Mutating a minibinder against a Flavobacterium lipocalin-like protein

The target was a lipocalin-like protein from Flavobacterium, possibly just one domain of it, with this sequence: MKKTTLLLLVLFSLFSCEEDVKFNNPSIQGMKNNVFWRAVDSRATLLSDGSLLIEAYTANEVLTLKTSSNNLDLYQLGQNNLETAVFLSSKEGNQVMYRTGTDIGAGQIIIEKYDEINKTVTGTFKFNAKNIDAFELVDPILSLQQGVFYKIPVGLQIP

The site centered on strands bearing greasy side chains (M31, F36, V148, Y150) among polar ones (S27, Q29, R38). It also took in loop residues such as V21, F23, N34 and Q146, and the helical residues K3, L7 and L11.

The binder had 64 residues, forming two helices and four strands, and started as: SEEELEEILEEFLEEYVENGKDEPVIIDKNDNPAFFLINDGYVYISYKGKEYKIPLEEALKLLQ

The two are predicted to dock like this:
Amino acid sequence: MKKTTLLLLVLFSLFSCEEDVKFNNPSIQGMKNNVFWRAVDSRATLLSDGSLLIEAYTANEVLTLKTSSNNLDLYQLGQNNLETAVFLSSKEGNQVMYRTGTDIGAGQIIIEKYDEINKTVTGTFKFNAKNIDAFELVDPILSLQQGVFYKIPVGLQIP
Amino acid sequence: SEEELEEILEEFLEEYVENGKDEPVIIDKNDNPAFFLINDGYVYISYKGKEYKIPLEEALKLLQ
């Protein structure tokens, strides 16, 4: 009986227009300014200095996470320019950039698994980033919370 | 299927209720990931190419 009740709720949801999104495993998602946000494409790059870049895309947005290594660790954001989060939005013909850096924003990136065999990276992130060109009438803060990146393919960067 | 969704959602909710864990990723029996997020009284789910937004109170009825 309990499962029937939830099944009915899900069935009613499915009677409305269903959007089939091409689901790629990997996935990057979270809550952006308290609104669910999920990338439609993603990739990671292991740089020659051992840094890791994780990039996530929508039609008009690019999220870039950078860690100073690919070790399974917690990387603090807002403390330096080696571990950073950058969010670029190109909505309404305007390009807006939010970032963390030394004394700018706060947060973390956690690498939970680095699969050397399958060349993927998995972990979590959360941050508050600042629009470095903000005016008083523009929201100067972007909050991305409860972030997950899952089995993101890692390629090598040619130096 | 709706049955697969209910099974994996119930697994997530059991961990959430019993252990205080909101694991962001749970793998189904066929090696498909399900992504879970709880925010503002809702469970957000991405699973097998579909997205769902279910009130947490309604989702918790699976455990009753």

Every structure and binding outcome here was computed, not measured. In each round a script mutated the current lead, meaning the best design so far, and only a variant that ranked better replaced it.

Round 1 changed P to F at position 24, in the binder's first strand, and K to Q at position 61, in its second helix. The starting design could not be placed reliably on the target, so its residues had no known partners. The pair ranked worse. The variant's placement was also uncertain, leaving no contacts to explain the drop.

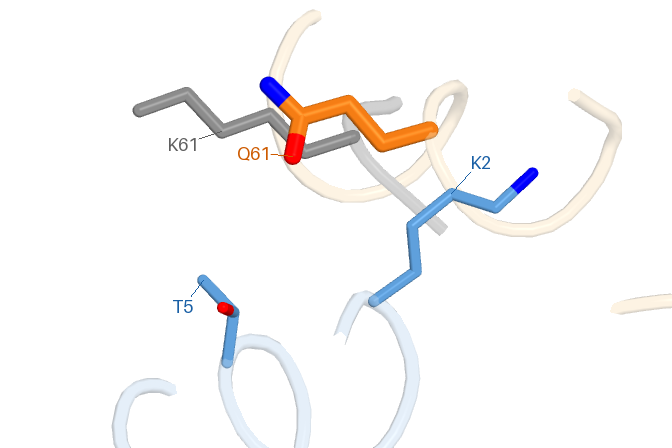
K to Q at binder position 61, with the old side chain gray, the new one orange, and target K2 and T5 blue. Throughout, dashed lines are the polar contacts of just the one model drawn; the text follows the consensus of the predictions, so the two can differ.

Round 2 altered two second-strand residues, F to S at position 35 and L to D at position 37. Together they were predicted to impair binding. No dependable pose emerged, but stripping away two hydrophobic side chains may have removed a useful greasy surface.

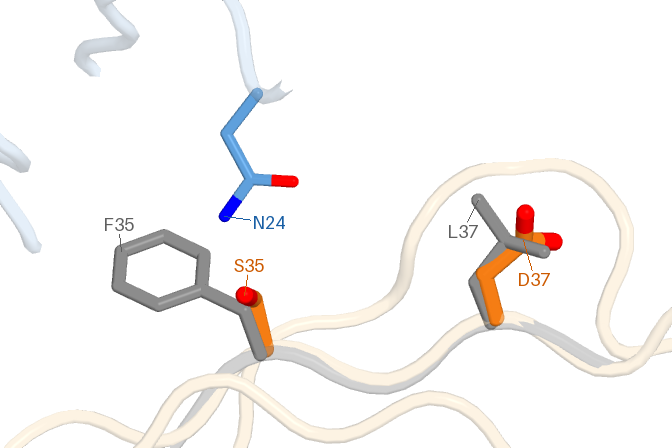
F to S at position 35 and L to D at position 37, with target N24 and the old binder overlaid on the new pose.

In round 3, G to F at position 49, in a loop, came with L to D at position 62, in the second helix. The variant scored level with the current lead. Both were drastic chemical changes, yet the binder remained without a clear position.

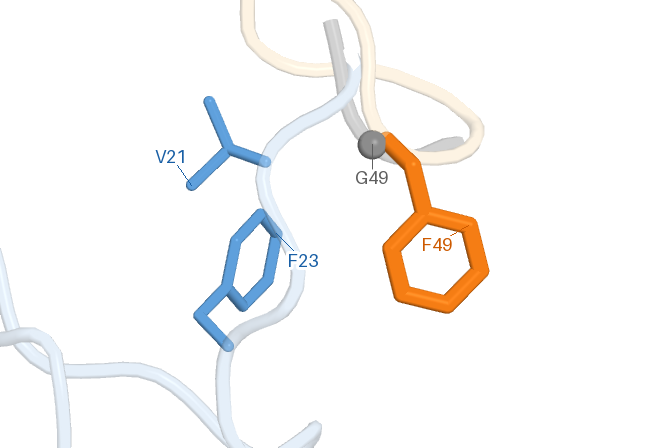
G to F at position 49, with target V21 and F23.

Round 4 tried E to D at position 2, early in the first helix. It was predicted to be tolerated, with no gain, perhaps because aspartate kept the negative charge and only shortened the side chain.

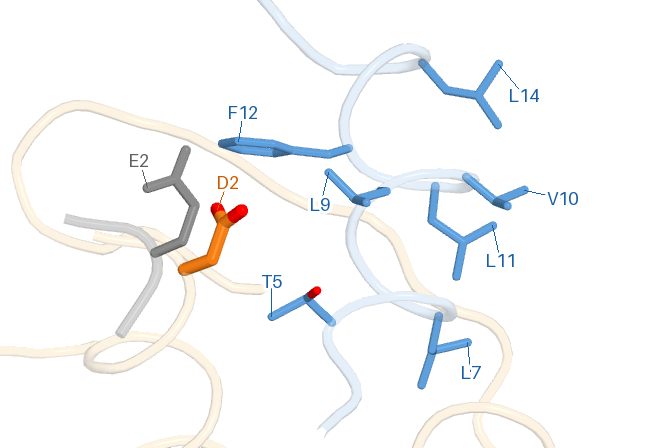
E to D at position 2, with target residues including T5, L7, L11 and F12.

Round 5 returned to the second helix with K to M at position 61. The ranking hardly moved, suggesting that this lysine's charge mattered little in the starting design.

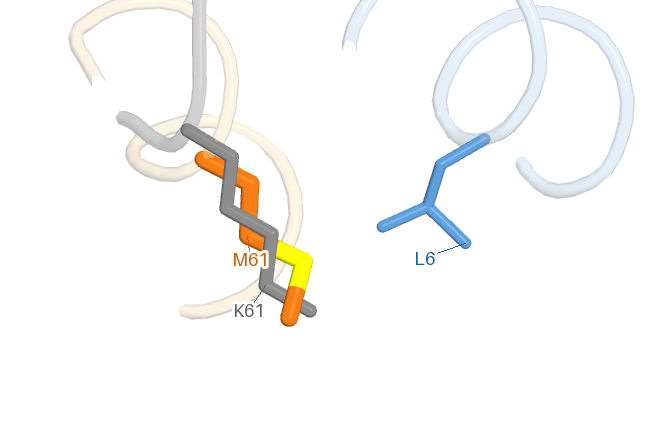
K to M at position 61, with target L6.

Round 6 combined I to M at position 27, in the first strand, with I to L at position 38, in the second. The design ranked about the same. Its pose stayed unresolved, though keeping both side chains hydrophobic plausibly limited the disturbance.

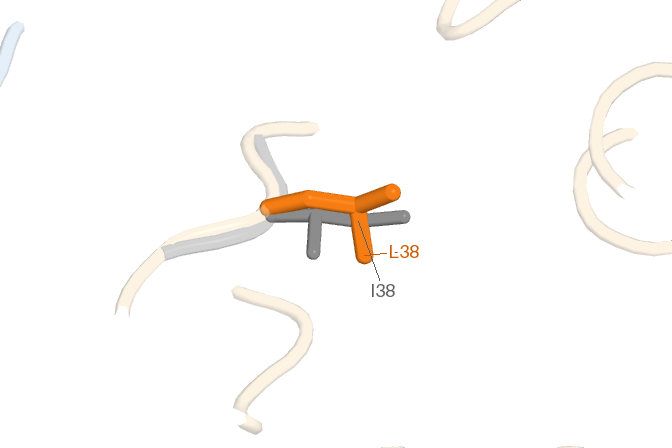
I to L at position 38, with the old binder overlaid on the new pose and no target residue near enough to draw.

Round 7 made a single mutation, F to R at position 35. It scored below the current lead. There were no trustworthy contacts to inspect, but this and the earlier serine variant were consistent with a preference for an aromatic or hydrophobic side chain here.

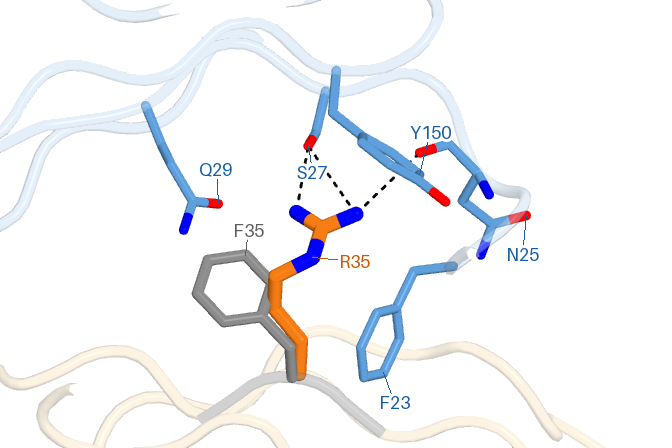
F to R at position 35, with target F23, S27, Q29 and Y150 and the old binder overlaid on the new pose.

Round 8 paired I to K at position 38 with L to F at position 63, in the second helix. This variant was predicted to bind worse, again without a settled pose. A charge in place of isoleucine might have unsettled the strand, although the bulkier helix residue could equally have been responsible.

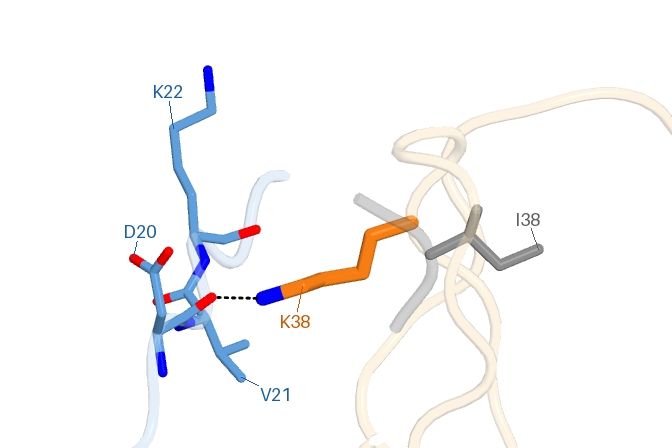
I to K at position 38, with target D20, V21 and K22 and the old binder overlaid on the new pose.

Round 9 put two mutations into the second strand, P to S at position 33 and L to Y at position 37. The combination ranked worse. Serine is more flexible than proline, and tyrosine larger and more polar than leucine, so either could have contributed.

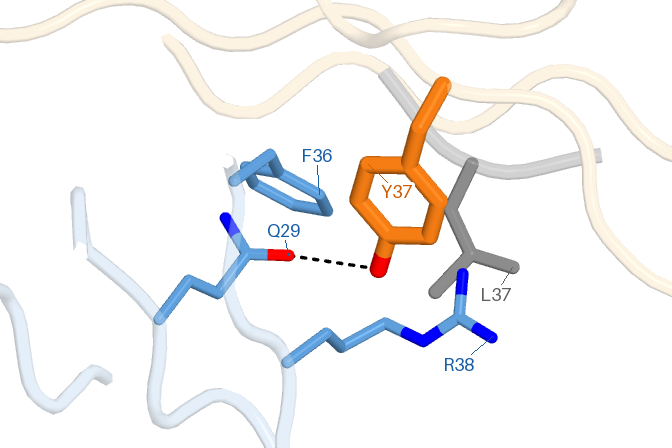
L to Y at position 37, with target Q29, F36 and R38 and the old binder overlaid on the new pose.

Round 10 changed V to A at position 25, in the first strand. Predicted binding was essentially unchanged, so valine's extra bulk apparently offered little while the binder had no firm placement.

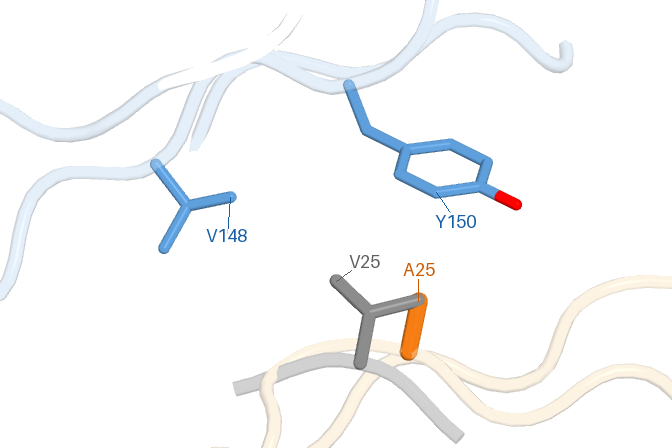
V to A at position 25, with target V148 and Y150.

Round 11 introduced N to Y at position 39, in the second strand. It scored on a par with the current lead, and the added aromatic ring produced no reliable interface.

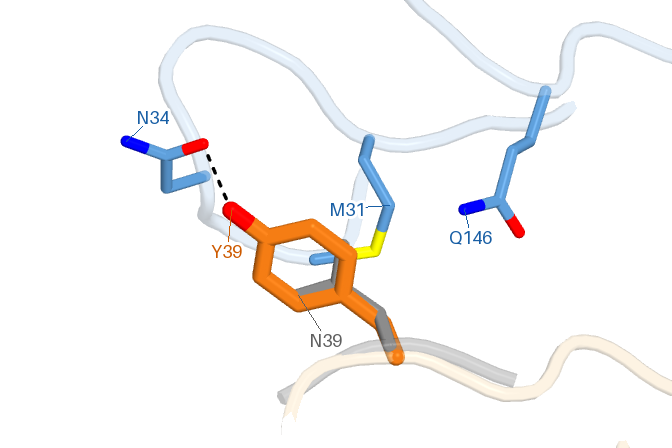
N to Y at position 39, with target M31, N34 and Q146.

Round 12 tested P to Q at position 33 alone. The mutation was predicted to be damaging. Contacts remained uncertain, but both variants lacking this proline had now fallen behind, hinting that its compact, rigid ring was useful.

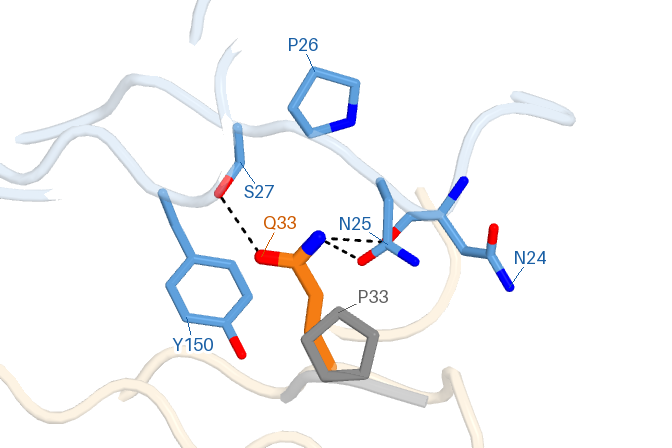
P to Q at position 33, with target N24, N25, P26, S27 and Y150.

Round 13 changed L to S at position 37. It scored below the current lead, which was still the starting design. Variants with aspartate, tyrosine and serine here had all lost ground. Only serine was tested alone, but a need for a medium-sized, nonpolar side chain would fit all three.

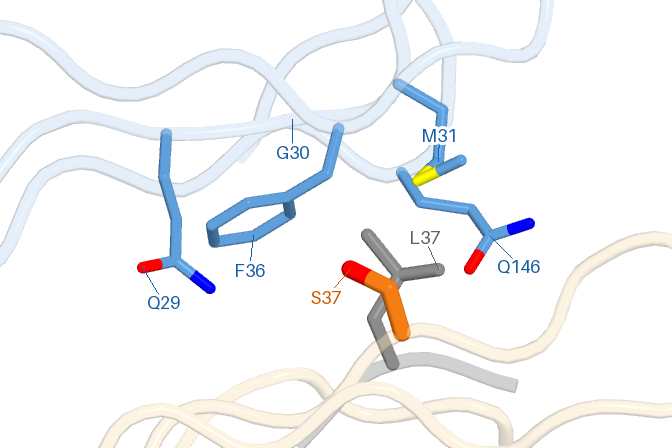
L to S at position 37, with target Q29, G30, M31, F36 and Q146.

Round 14 made E to M at position 6, a first-helix residue with no assignable partner. The mutation was predicted to improve binding, and this variant became the current lead. The binder now had a credible pose, yet its M6 made no consistent contact with the target, so direct contacts did not explain the gain. Removing one charge from a very acidic helix may have helped indirectly.

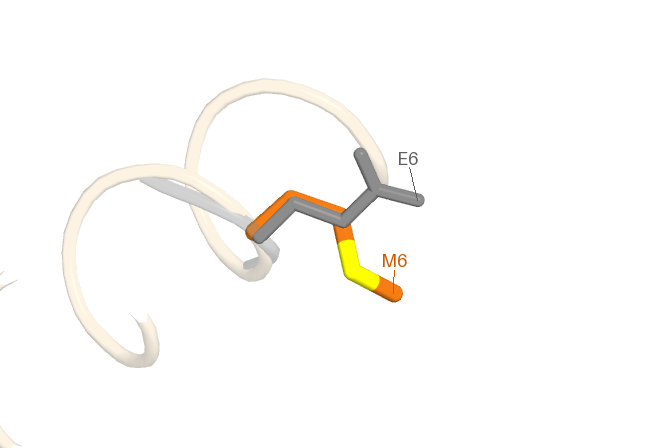
E to M at position 6, with the old binder overlaid on the new pose and no target residue within drawing range.

Round 15 brought I to V at position 27 and D to Q at position 40. The isoleucine had rested against target Y150, while the aspartate, in a loop, had no regular partner. The pair ranked far better and was carried forward. The pose shifted, leaving binder V27 only grazing Y150, while binder Q40 formed a hydrogen bond to the backbone of target N34. Glutamine reaches farther than aspartate and can donate hydrogen bonds as well as accept them, which may have suited that target loop. Neither mutation was tested alone, so the credit belonged to the pair.

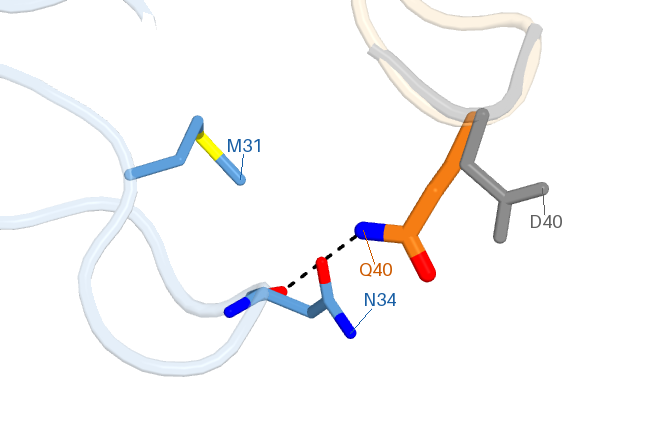
D to Q at position 40, with target M31 and N34 and the old binder overlaid on the new pose.

Round 16 combined M to E at position 6 with E to V at position 23, in the first strand. In the current lead, the methionine lay against target L8 and F12, and binder E23 had no lasting contact. The variant scored far below that design and was dropped. The binder moved, its restored E6 merely brushed target K3, and its V23 found no steady partner. Lost hydrophobic packing seemed the likeliest cause, in keeping with methionine's advantage in round 14.

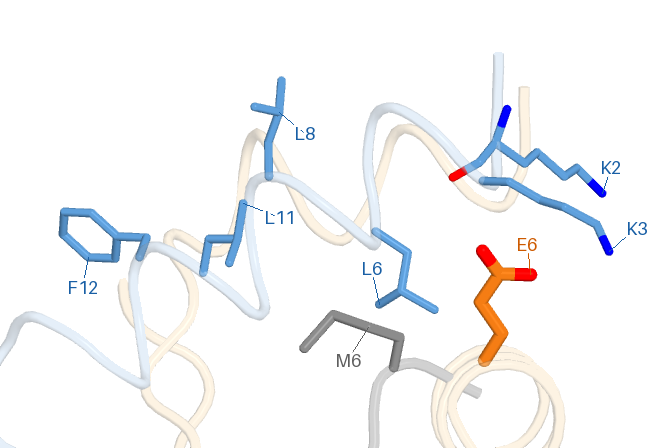
M to E at position 6, with target residues including K3, L8 and F12.

Round 17 used E to V at position 23 again, now with P to Q at position 24. The glutamate had no stable target contact, whereas the proline sat against target V148. These mutations were predicted to be advantageous, and both joined the current lead. Binder V23 nestled against target Q146, and neighboring binder D22 gained a hydrogen bond to the same residue. Meanwhile, binder Q24 held no steady contact and binder L37 lost its contact with Q146. The rearrangement around Q146 may have outweighed those losses, though neither mutation could be credited alone. The result also suggested that valine was not the main problem in round 16.

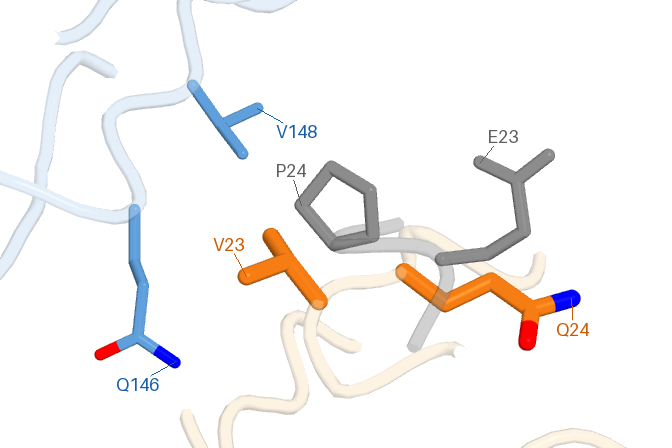
E to V at position 23 and P to Q at position 24, with target Q146 and V148 and the old binder overlaid on the new pose.

Round 18 changed E to K at position 10, in the first helix, and I to G at position 38. The glutamate had formed a salt bridge with target K3, and the isoleucine a backbone hydrogen bond to target Q146. The variant was predicted to bind far worse, and it could no longer be placed with confidence. Lysine would be expected to repel K3. Glycine can still make backbone hydrogen bonds, but its flexibility may have loosened the strand. Either effect, or both, could have caused the fall.

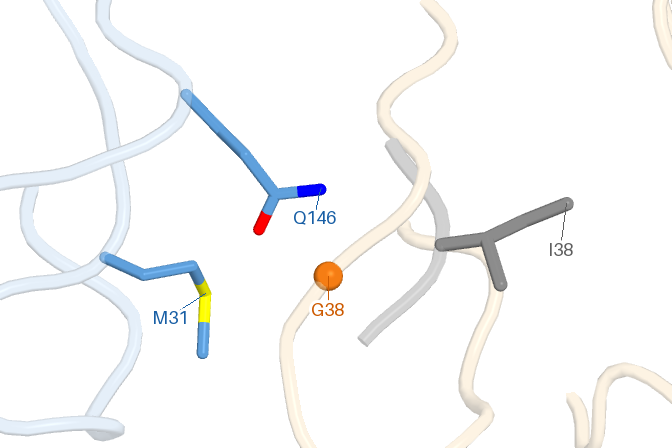
I to G at position 38, with target M31 and Q146 and the variant overlaid on the earlier design's pose.

Round 19 tried K to L at position 53, a fourth-strand residue with no persistent target contact. It ranked far worse and was not kept. The leucine had no regular partner either, so the contacts left this large drop unexplained.

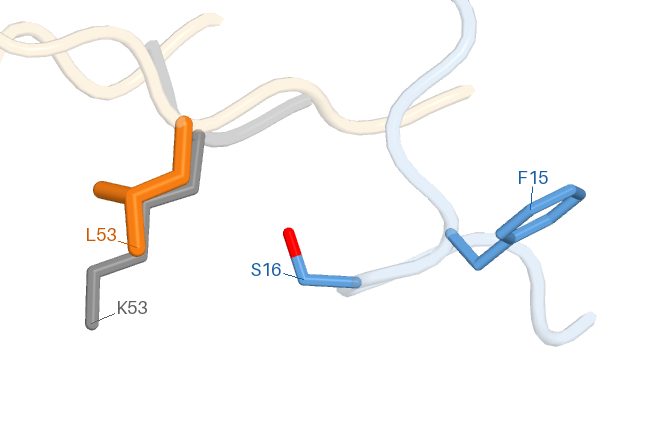
K to L at position 53, with target F15 and S16.

The best design overall came from round 17. It ranked far better than the start and had a confidently predicted interface. It carried E to M at position 6, E to V at position 23, P to Q at position 24, I to V at position 27 and D to Q at position 40, giving: SEEELMEILEEFLEEYVENGKDVQVIVDKNDNPAFFLINQGYVYISYKGKEYKIPLEEALKLLQ

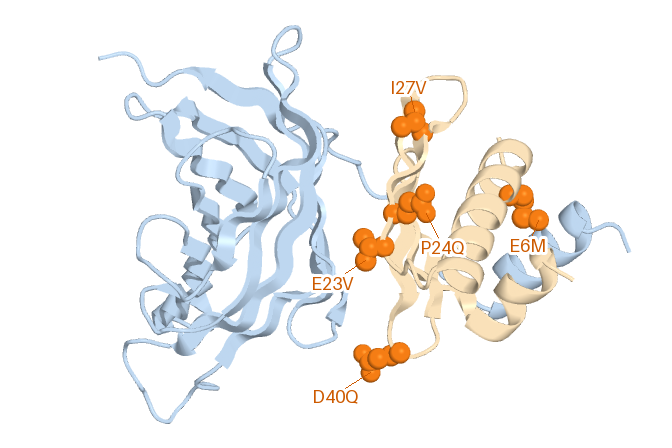
The whole final complex, with the target pale blue, the binder pale orange, and side chains that differ from the start as orange spheres.

Against this target, the predictions favored a hydrophobic strand face, much of it present from the start. Binder F35 lay against target F23, S27, Q29, V148 and Y150, and binder L37 covered target G30, M31 and F36. Binder P33 and V25 met target Y150, while binder Y44 joined the packing against M31 and F36. The single mutations supported keeping proline at 33, an aromatic ring at 35 and a leucine-like side chain at 37.

Around that face, the models favored polar partners. Target Q146 made hydrogen bonds with binder D22, N39 and the I38 backbone, with binder V23 alongside. Binder S46 hydrogen-bonded to target Q29, and the backbone of binder G49 paired with that of target V21. Binder E51 leaned on target R38, and binder Q40 ended up resting against target N34. Support for individual side chains was thinner here, since mutations at 39 and 49, like that at 25, were tolerated before a pose emerged.

On the first helix, the predictions favored methionine at 6, finally beside target L7, and probably an acid at 10, opposite target K3. They argued against polar or charged replacements at 33, 35 and 37, and, less cleanly, against lysine or glycine at 38 and a positive charge at 10. They also favored keeping binder K53 over leucine, even though it had no steady contact with the target.